The target is a pentapeptide repeat-containing protein from Winogradskyella.

Target sequence: MVVFIDIKIEETHFNSCKLIDTDFTDAQAKKVVFKDCNLQDVIFSNTNLEQADFLSAYNFNITLSSNHLKKAVFSLDNLSGLLKSKGIMIKS

Starting minibinder: MSLEEKLTLLILAALKKIQKADPDKDVEISVKVSEDDGEAVEAVIRRDKNTGITNVDTYDLSDQ

Predicted complex (target, then binder):
């Protein structure tokens, strides 16, 4: 596990990154961009993700109640990544 | 430790260096990890002095 706890990555653009098994607990990540990034097993806890761009990110699981997501951007295709922590099943 | 985990550690170190760097200068840091079987990955971390935006780009160098 790679630990980014309490890191400041405001406005950082991650492009085509595989950040698998990375811990962003307590990070300051306002306006961060995850373009084409694999976020499998990435931990976002108490993370400031205000205005973060997840439009093309995938495999994430972000708990709504433990993170700041005001104005964060998601796609319809990856929206389920906000719901998995609540045990909601998405079928199509 | 996987190639991606090793590369991510180097990206973290580069991001920390950029935080300490002169904000009035462009910064570019390149990091690479390779294995004996020819698998290799690279990251290029750049901060643009005009926008203040840091970009992290990764590349799979294993095949051409």
């Amino acid at each position: 596990m790679v630990v980014f706890i309490d890191i400041k990555i405001e406005e950082t653009h991650f492009n085509s990154c595989k950040l698998i098994d990375t811990d962003f607990t307590d990070a300051q990540a306002k306006k961060v961009v995850f373009k084409d990034c694999n976020l499998q097993d990435v931990i976002f806890s108490n993370t400031n993700l205000e205005q973060a761009d997840f439009l093309s990110a995938y495999n994430f699981n972000i708990t709504l109640s433990s993170n700041h997501l005001k104005k964060a951007v998601f796609s319809l295709d990856n929206l389920s990544g906000l719901l998995k922590s609540k045990g909601i099943m998405i079928k199509s | 430790m996987s190639l991606e985990e090793k590369l991510t550690l180097l990206i973290l170190a580069a991001l920390k260096k950029i935080q300490k760097a002169d904000p009035d200068k462009d910064v570019e840091i390149s990091v690479k990890v390779s294995e004996d079987d020819g698998e290799a990955v690279e990251a290029v971390i750049r901060r643009d002095k005009n926008t203040g935006i840091t970009n992290v780009d990764t590349y799979d160098l294993s095949d051409q």

All structures and effects on binding described here are computed predictions, not measurements.

## Design 1: Q19→V and I53→G

With Q19→V and I53→G, the binder's predicted hold on the target is far weaker than the starting design's. On helix 1, Q19 hydrogen-bonds to the backbone of target K8, which valine only grazes. On strand 3, glycine removes I53's packing against target H13. Either loss could matter, and the starting design remains the current lead.

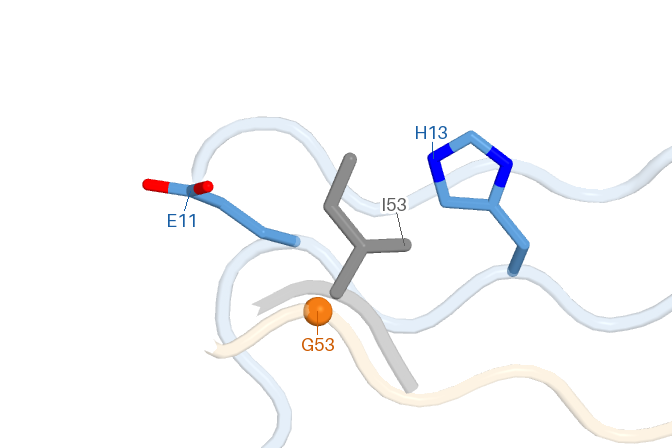
I53→G near target E11 and H13, with the old side chain gray, the new residue orange and target residues blue. Dashes in these pictures mark polar contacts in a single prediction; the text follows the consensus of the predictions, so the two can differ.

## Design 2: L12→N and T54→V

The pair L12→N and T54→V is predicted to reduce affinity. On the helix, asparagine keeps leucine's contact with target F4 and adds a hydrogen bond to the backbone of target V3. On the strand, valine preserves the packing on target T12 and backbone pairing with H13. The contacts don't explain the decline, though burying a polar amide may be costly.

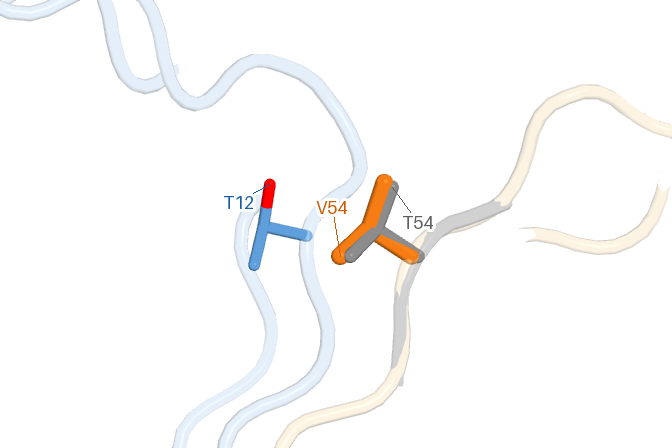
T54→V beside target T12.

## Design 3: Q19→D and V56→K

Q19→D with V56→K: modelled binding deteriorates sharply, and the binder has no reliable placement. In the current lead, V56 pairs its backbone with target H13 and N15 and rests against F14 and C17. A long, charged lysine probably suits that hydrophobic patch poorly, although shortening Q19 may also sacrifice its bond to target K8.

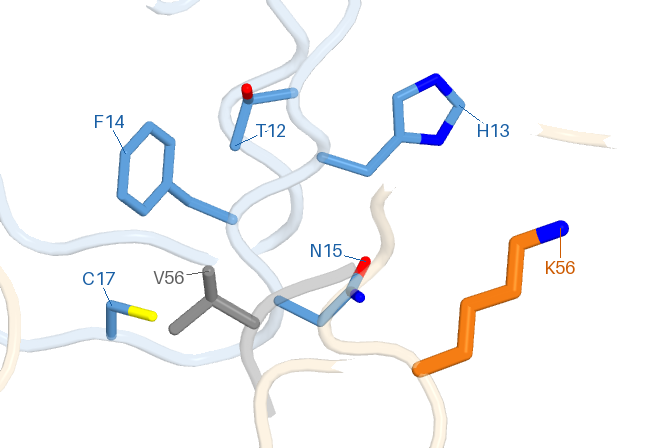
V56→K laid onto the earlier pose, with target T12, H13, F14, N15 and C17.

## Design 4: L15→Y and Q19→E

The variant carrying L15→Y and Q19→E is expected to bind less strongly than the current lead. Tyrosine trades the helix's contact with target F14 for packing on I9 and T12, plus hydrogen bonds to T12 and the K8 backbone. Glutamate, which lacks glutamine's amide donor, loses Q19's bond to that backbone. The new contacts apparently don't repay the losses.

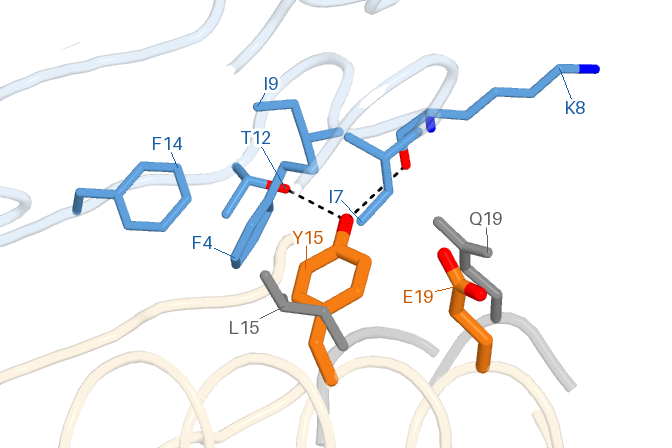
L15→Y and Q19→E with target F4, I7, K8, I9, T12 and F14.

## Design 5: E5→Q and T58→P

In this binder, E5→Q and T58→P boost predicted binding. On the helix, glutamine stays against target V2 and loses a hydrogen bond to the M1 backbone, but removes a negative charge near target D21. On the strand, proline gives up hydrogen bonds to the backbone of target N15 and S16, and packs against S16 and C17. Binder D57 also stops packing on target N15.

Relief of charge repulsion or a stiffer backbone could outweigh the lost bonds, but their shares can't be separated. Both mutations carry forward into the current lead.

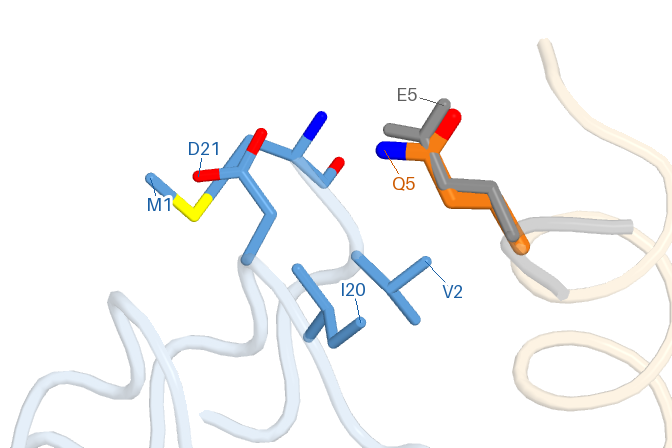
E5→Q with target M1, V2, I20 and D21.

## Design 6: T54→Y and V56→Y

With T54→Y and V56→Y, the computed hold on the target is much weaker, and no dependable complex emerges. Both original residues pair with the target's strand, with their compact side chains against target T12, F14 and C17. Aromatic rings may be too bulky to let the backbones meet.

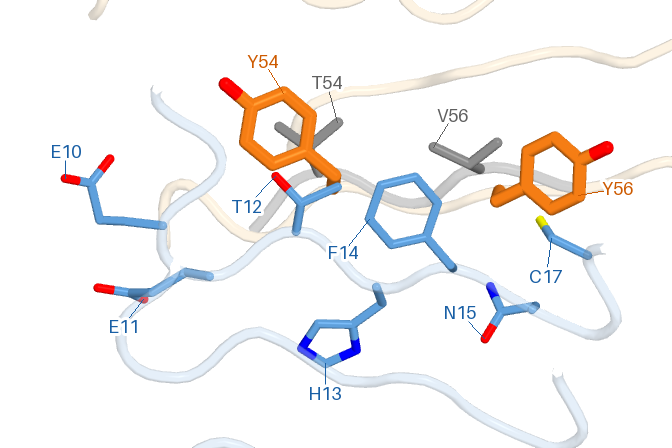
T54→Y and V56→Y superposed on the earlier pose, with target E10 through N15 and C17.

## Design 7: T51→R and T54→S

T51→R with T54→S is predicted to be strongly affinity-reducing, leaving the binding geometry uncertain. Loop residue T51 only brushes target E11, whereas T54 packs on target T12 and pairs with H13. Serine lacks the β-branching that favors a strand, which might loosen the pairing, but the arginine could also be responsible.

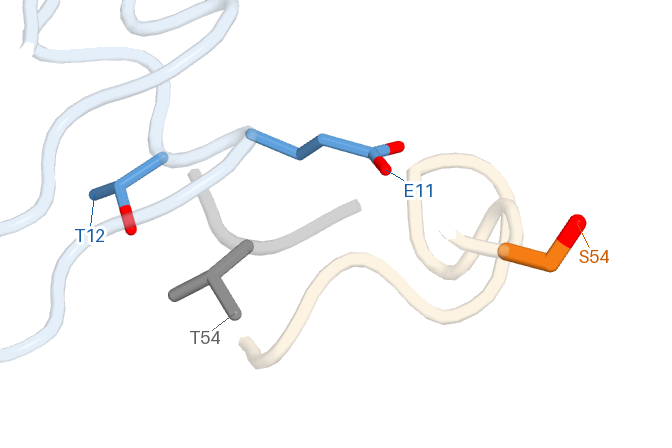
T54→S laid onto the earlier pose, beside target E11 and T12.

## Design 8: E4→Y and D57→R

E4→Y with D57→R: predicted binding deteriorates relative to the current lead. Tyrosine keeps the helix against target K18, while arginine on the strand touches target N15 without aspartate's hydrogen bond. Losing that bond, or the negative charge near the lysine, may account for the decline.

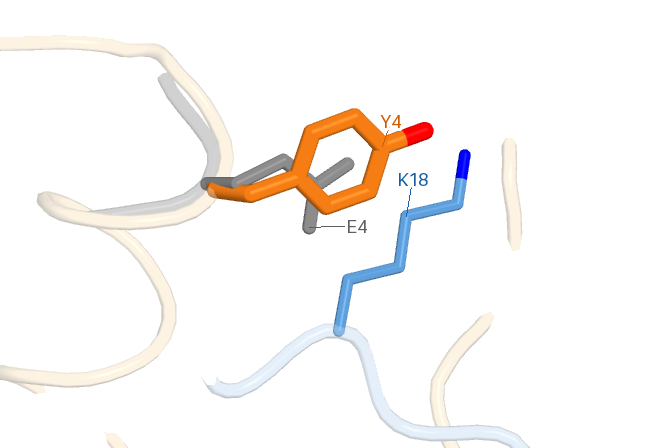
E4→Y beside target K18.

## Design 9: L12→I and K16→A

The variant with L12→I and K16→A is modelled to bind about as strongly as the current lead. Isoleucine keeps target F4 and exchanges V2 for I7 and F24, while alanine drops K16's glancing contact with target I7. Elsewhere, binder L15 gains packing on target T12, and T54 a backbone bond with target E11. This looks like an even trade along the helix, and neither mutation is kept.

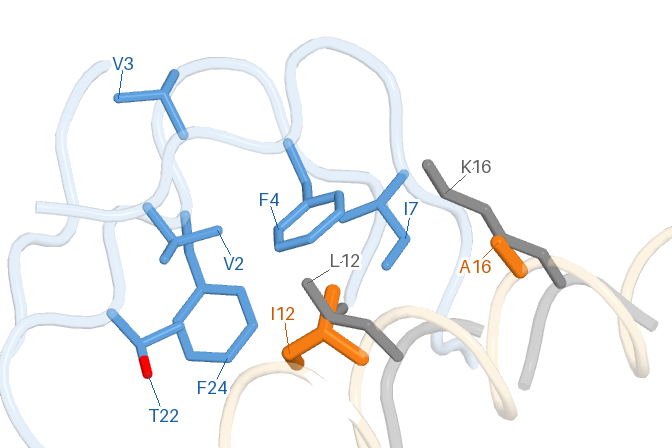
L12→I and K16→A with target V2, V3, F4, I7, T22 and F24.

## Design 10: L12→W and Q19→R

Here L12→W and Q19→R reduce predicted binding. Tryptophan spreads across target F4, I7, I9, T22 and F24, but binder positions 8 and 12 both lose target V2. Arginine forms a salt bridge with target E10, yet gives up the bond to the K8 backbone and puts positive charge beside that lysine. Repulsion or crowding may outweigh the broader packing.

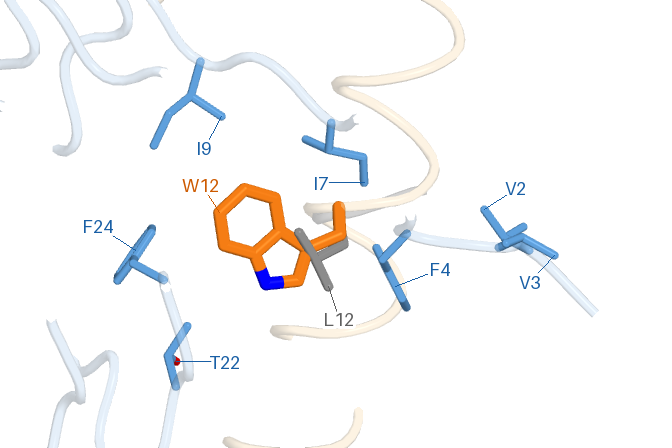
L12→W with target V2, V3, F4, I7, I9, T22 and F24.

## Design 11: E4→A and L12→A

In the E4→A and L12→A variant, the predicted hold is essentially unchanged. A4 scarcely reaches target K18, and A12 loses target V2 while still touching F4. Neither helix position seems to need a large side chain. The current lead stays.

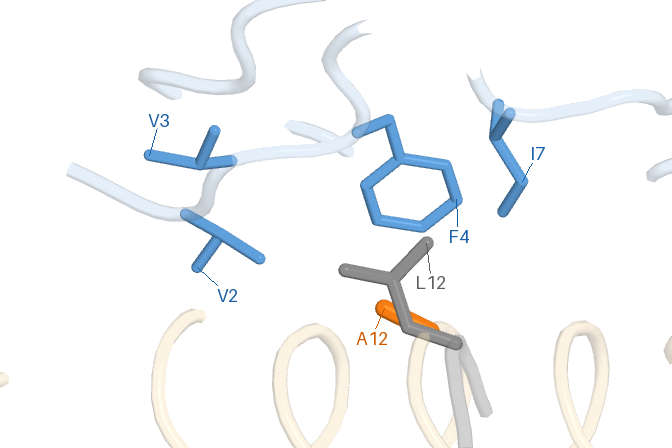
L12→A with target V2, V3, F4 and I7.

## Design 12: L15→M and D57→S

L15→M with D57→S comes out as a large loss of computed affinity. Methionine retains target F14 and adds I9 and T12. Serine keeps the hydrogen bond to target N15, and binder V56 gains a backbone bond to that residue too. Nothing in these contacts explains the drop.

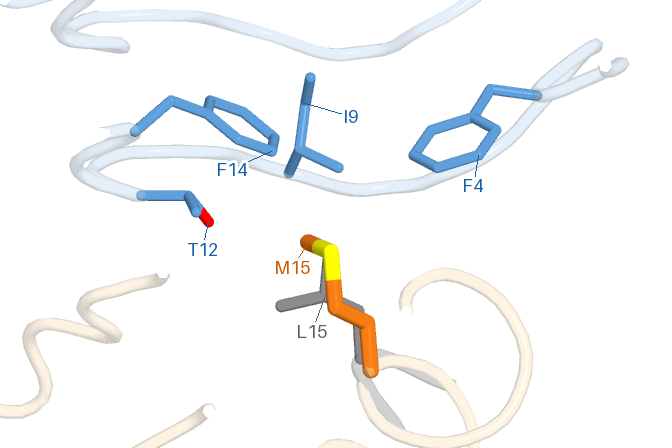
L15→M with target F4, I9, T12 and F14.

## Design 13: T8→N and N55→H

T8→N with N55→H: modelled binding holds roughly steady. On the helix, asparagine keeps target V2, swaps F4 for L19 and hydrogen-bonds to the K18 backbone. On the strand, histidine replaces a hydrogen bond to target N15 with packing on H13. Binder L15 also picks up target I7. Gains and losses may cancel, and the pair is not carried forward.

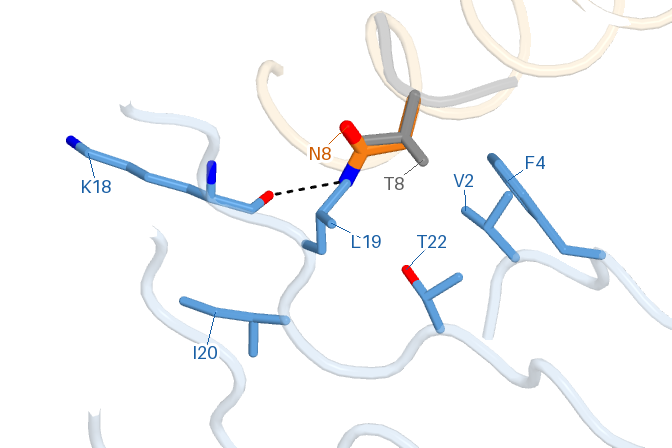
T8→N with target V2, F4, K18, L19, I20 and T22.

## Design 14: T8→L and T54→Q

The T8→L and T54→Q variant is expected to bind far less strongly than the current lead, and its position on the target is unresolved. Leucine may overfill the space T8 occupies against target V2 and F4. Glutamine removes β-branching from the strand opposite target T12 and H13, so either mutation could be disruptive.

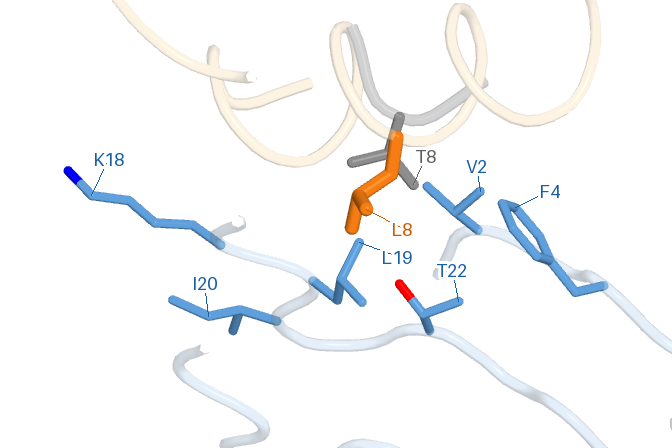
T8→L superposed on the earlier pose, with target V2, F4, K18, L19, I20 and T22.

## Design 15: T8→Y and L15→R

In this binder, T8→Y and L15→R greatly reduce predicted binding, leaving no trustworthy contacts to inspect. Judging from the current lead, tyrosine may crowd target V2 and F4, while arginine would bring a charge to where leucine meets the nonpolar ring of target F14.

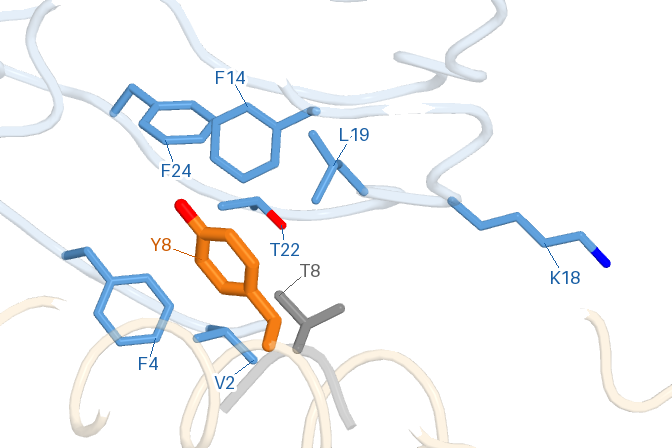
T8→Y with target V2, F4, F14, K18, L19, T22 and F24.

## Design 16: E4→D and L9→V

With E4→D and L9→V, the binder's predicted hold is stronger. Aspartate keeps the negative charge and the packing against target K18, and valine settles onto target V2, which leucine only skims in the current lead. Binder L15 gains target T12, and T54 adds a backbone bond with target E11.

The shorter side chains may seat the helix better, though neither is tested alone. The gains at L15 and T54 also appear in design 9 without benefit, so they are an incomplete explanation. Both mutations are kept.

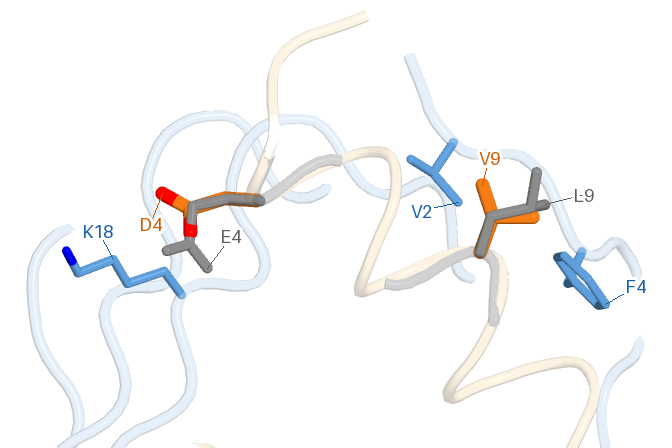
L9→V and E4→D with target V2, F4 and K18.

## The resulting binder

Design 16 is the best overall, carrying E4→D, E5→Q, L9→V and T58→P. It is predicted to bind better than the starting design, with a confidently modelled interface.

Final sequence: MSLDQKLTVLILAALKKIQKADPDKDVEISVKVSEDDGEAVEAVIRRDKNTGITNVDPYDLSDQ

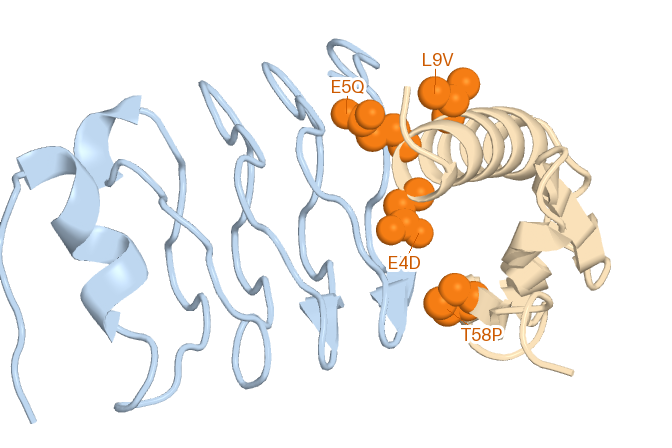
The whole complex, with the target pale blue, the binder pale orange and side chains that differ from the start as orange spheres.

## What this target wants

The predictions favor a binder strand that pairs with target E11, H13 and N15 through compact, β-branched T54 and V56. Around them, I53 packs on target H13, the short polar N55 and D57 hydrogen-bond to target N15, and P58 rests on target S16 and C17.

On the helix, they favor modest side chains over the target's hydrophobic surface: T8 and V9 against target V2, a small or medium aliphatic residue at 12 against target F4, and L15 against target F14. Polar residues flank these, with acidic D4 beside target K18, neutral Q5 hydrogen-bonding to target D21, and Q19 bonding to the target K8 backbone.

The predictions disfavor bulk at binder positions 8 and 56, tryptophan or asparagine at 12, and charge at 15, 19 or 56. Every design that replaces L15, Q19, T54, V56 or D57 fares worse, even when it adds contacts. Because the mutations come in pairs, these preferences for individual positions remain inferences.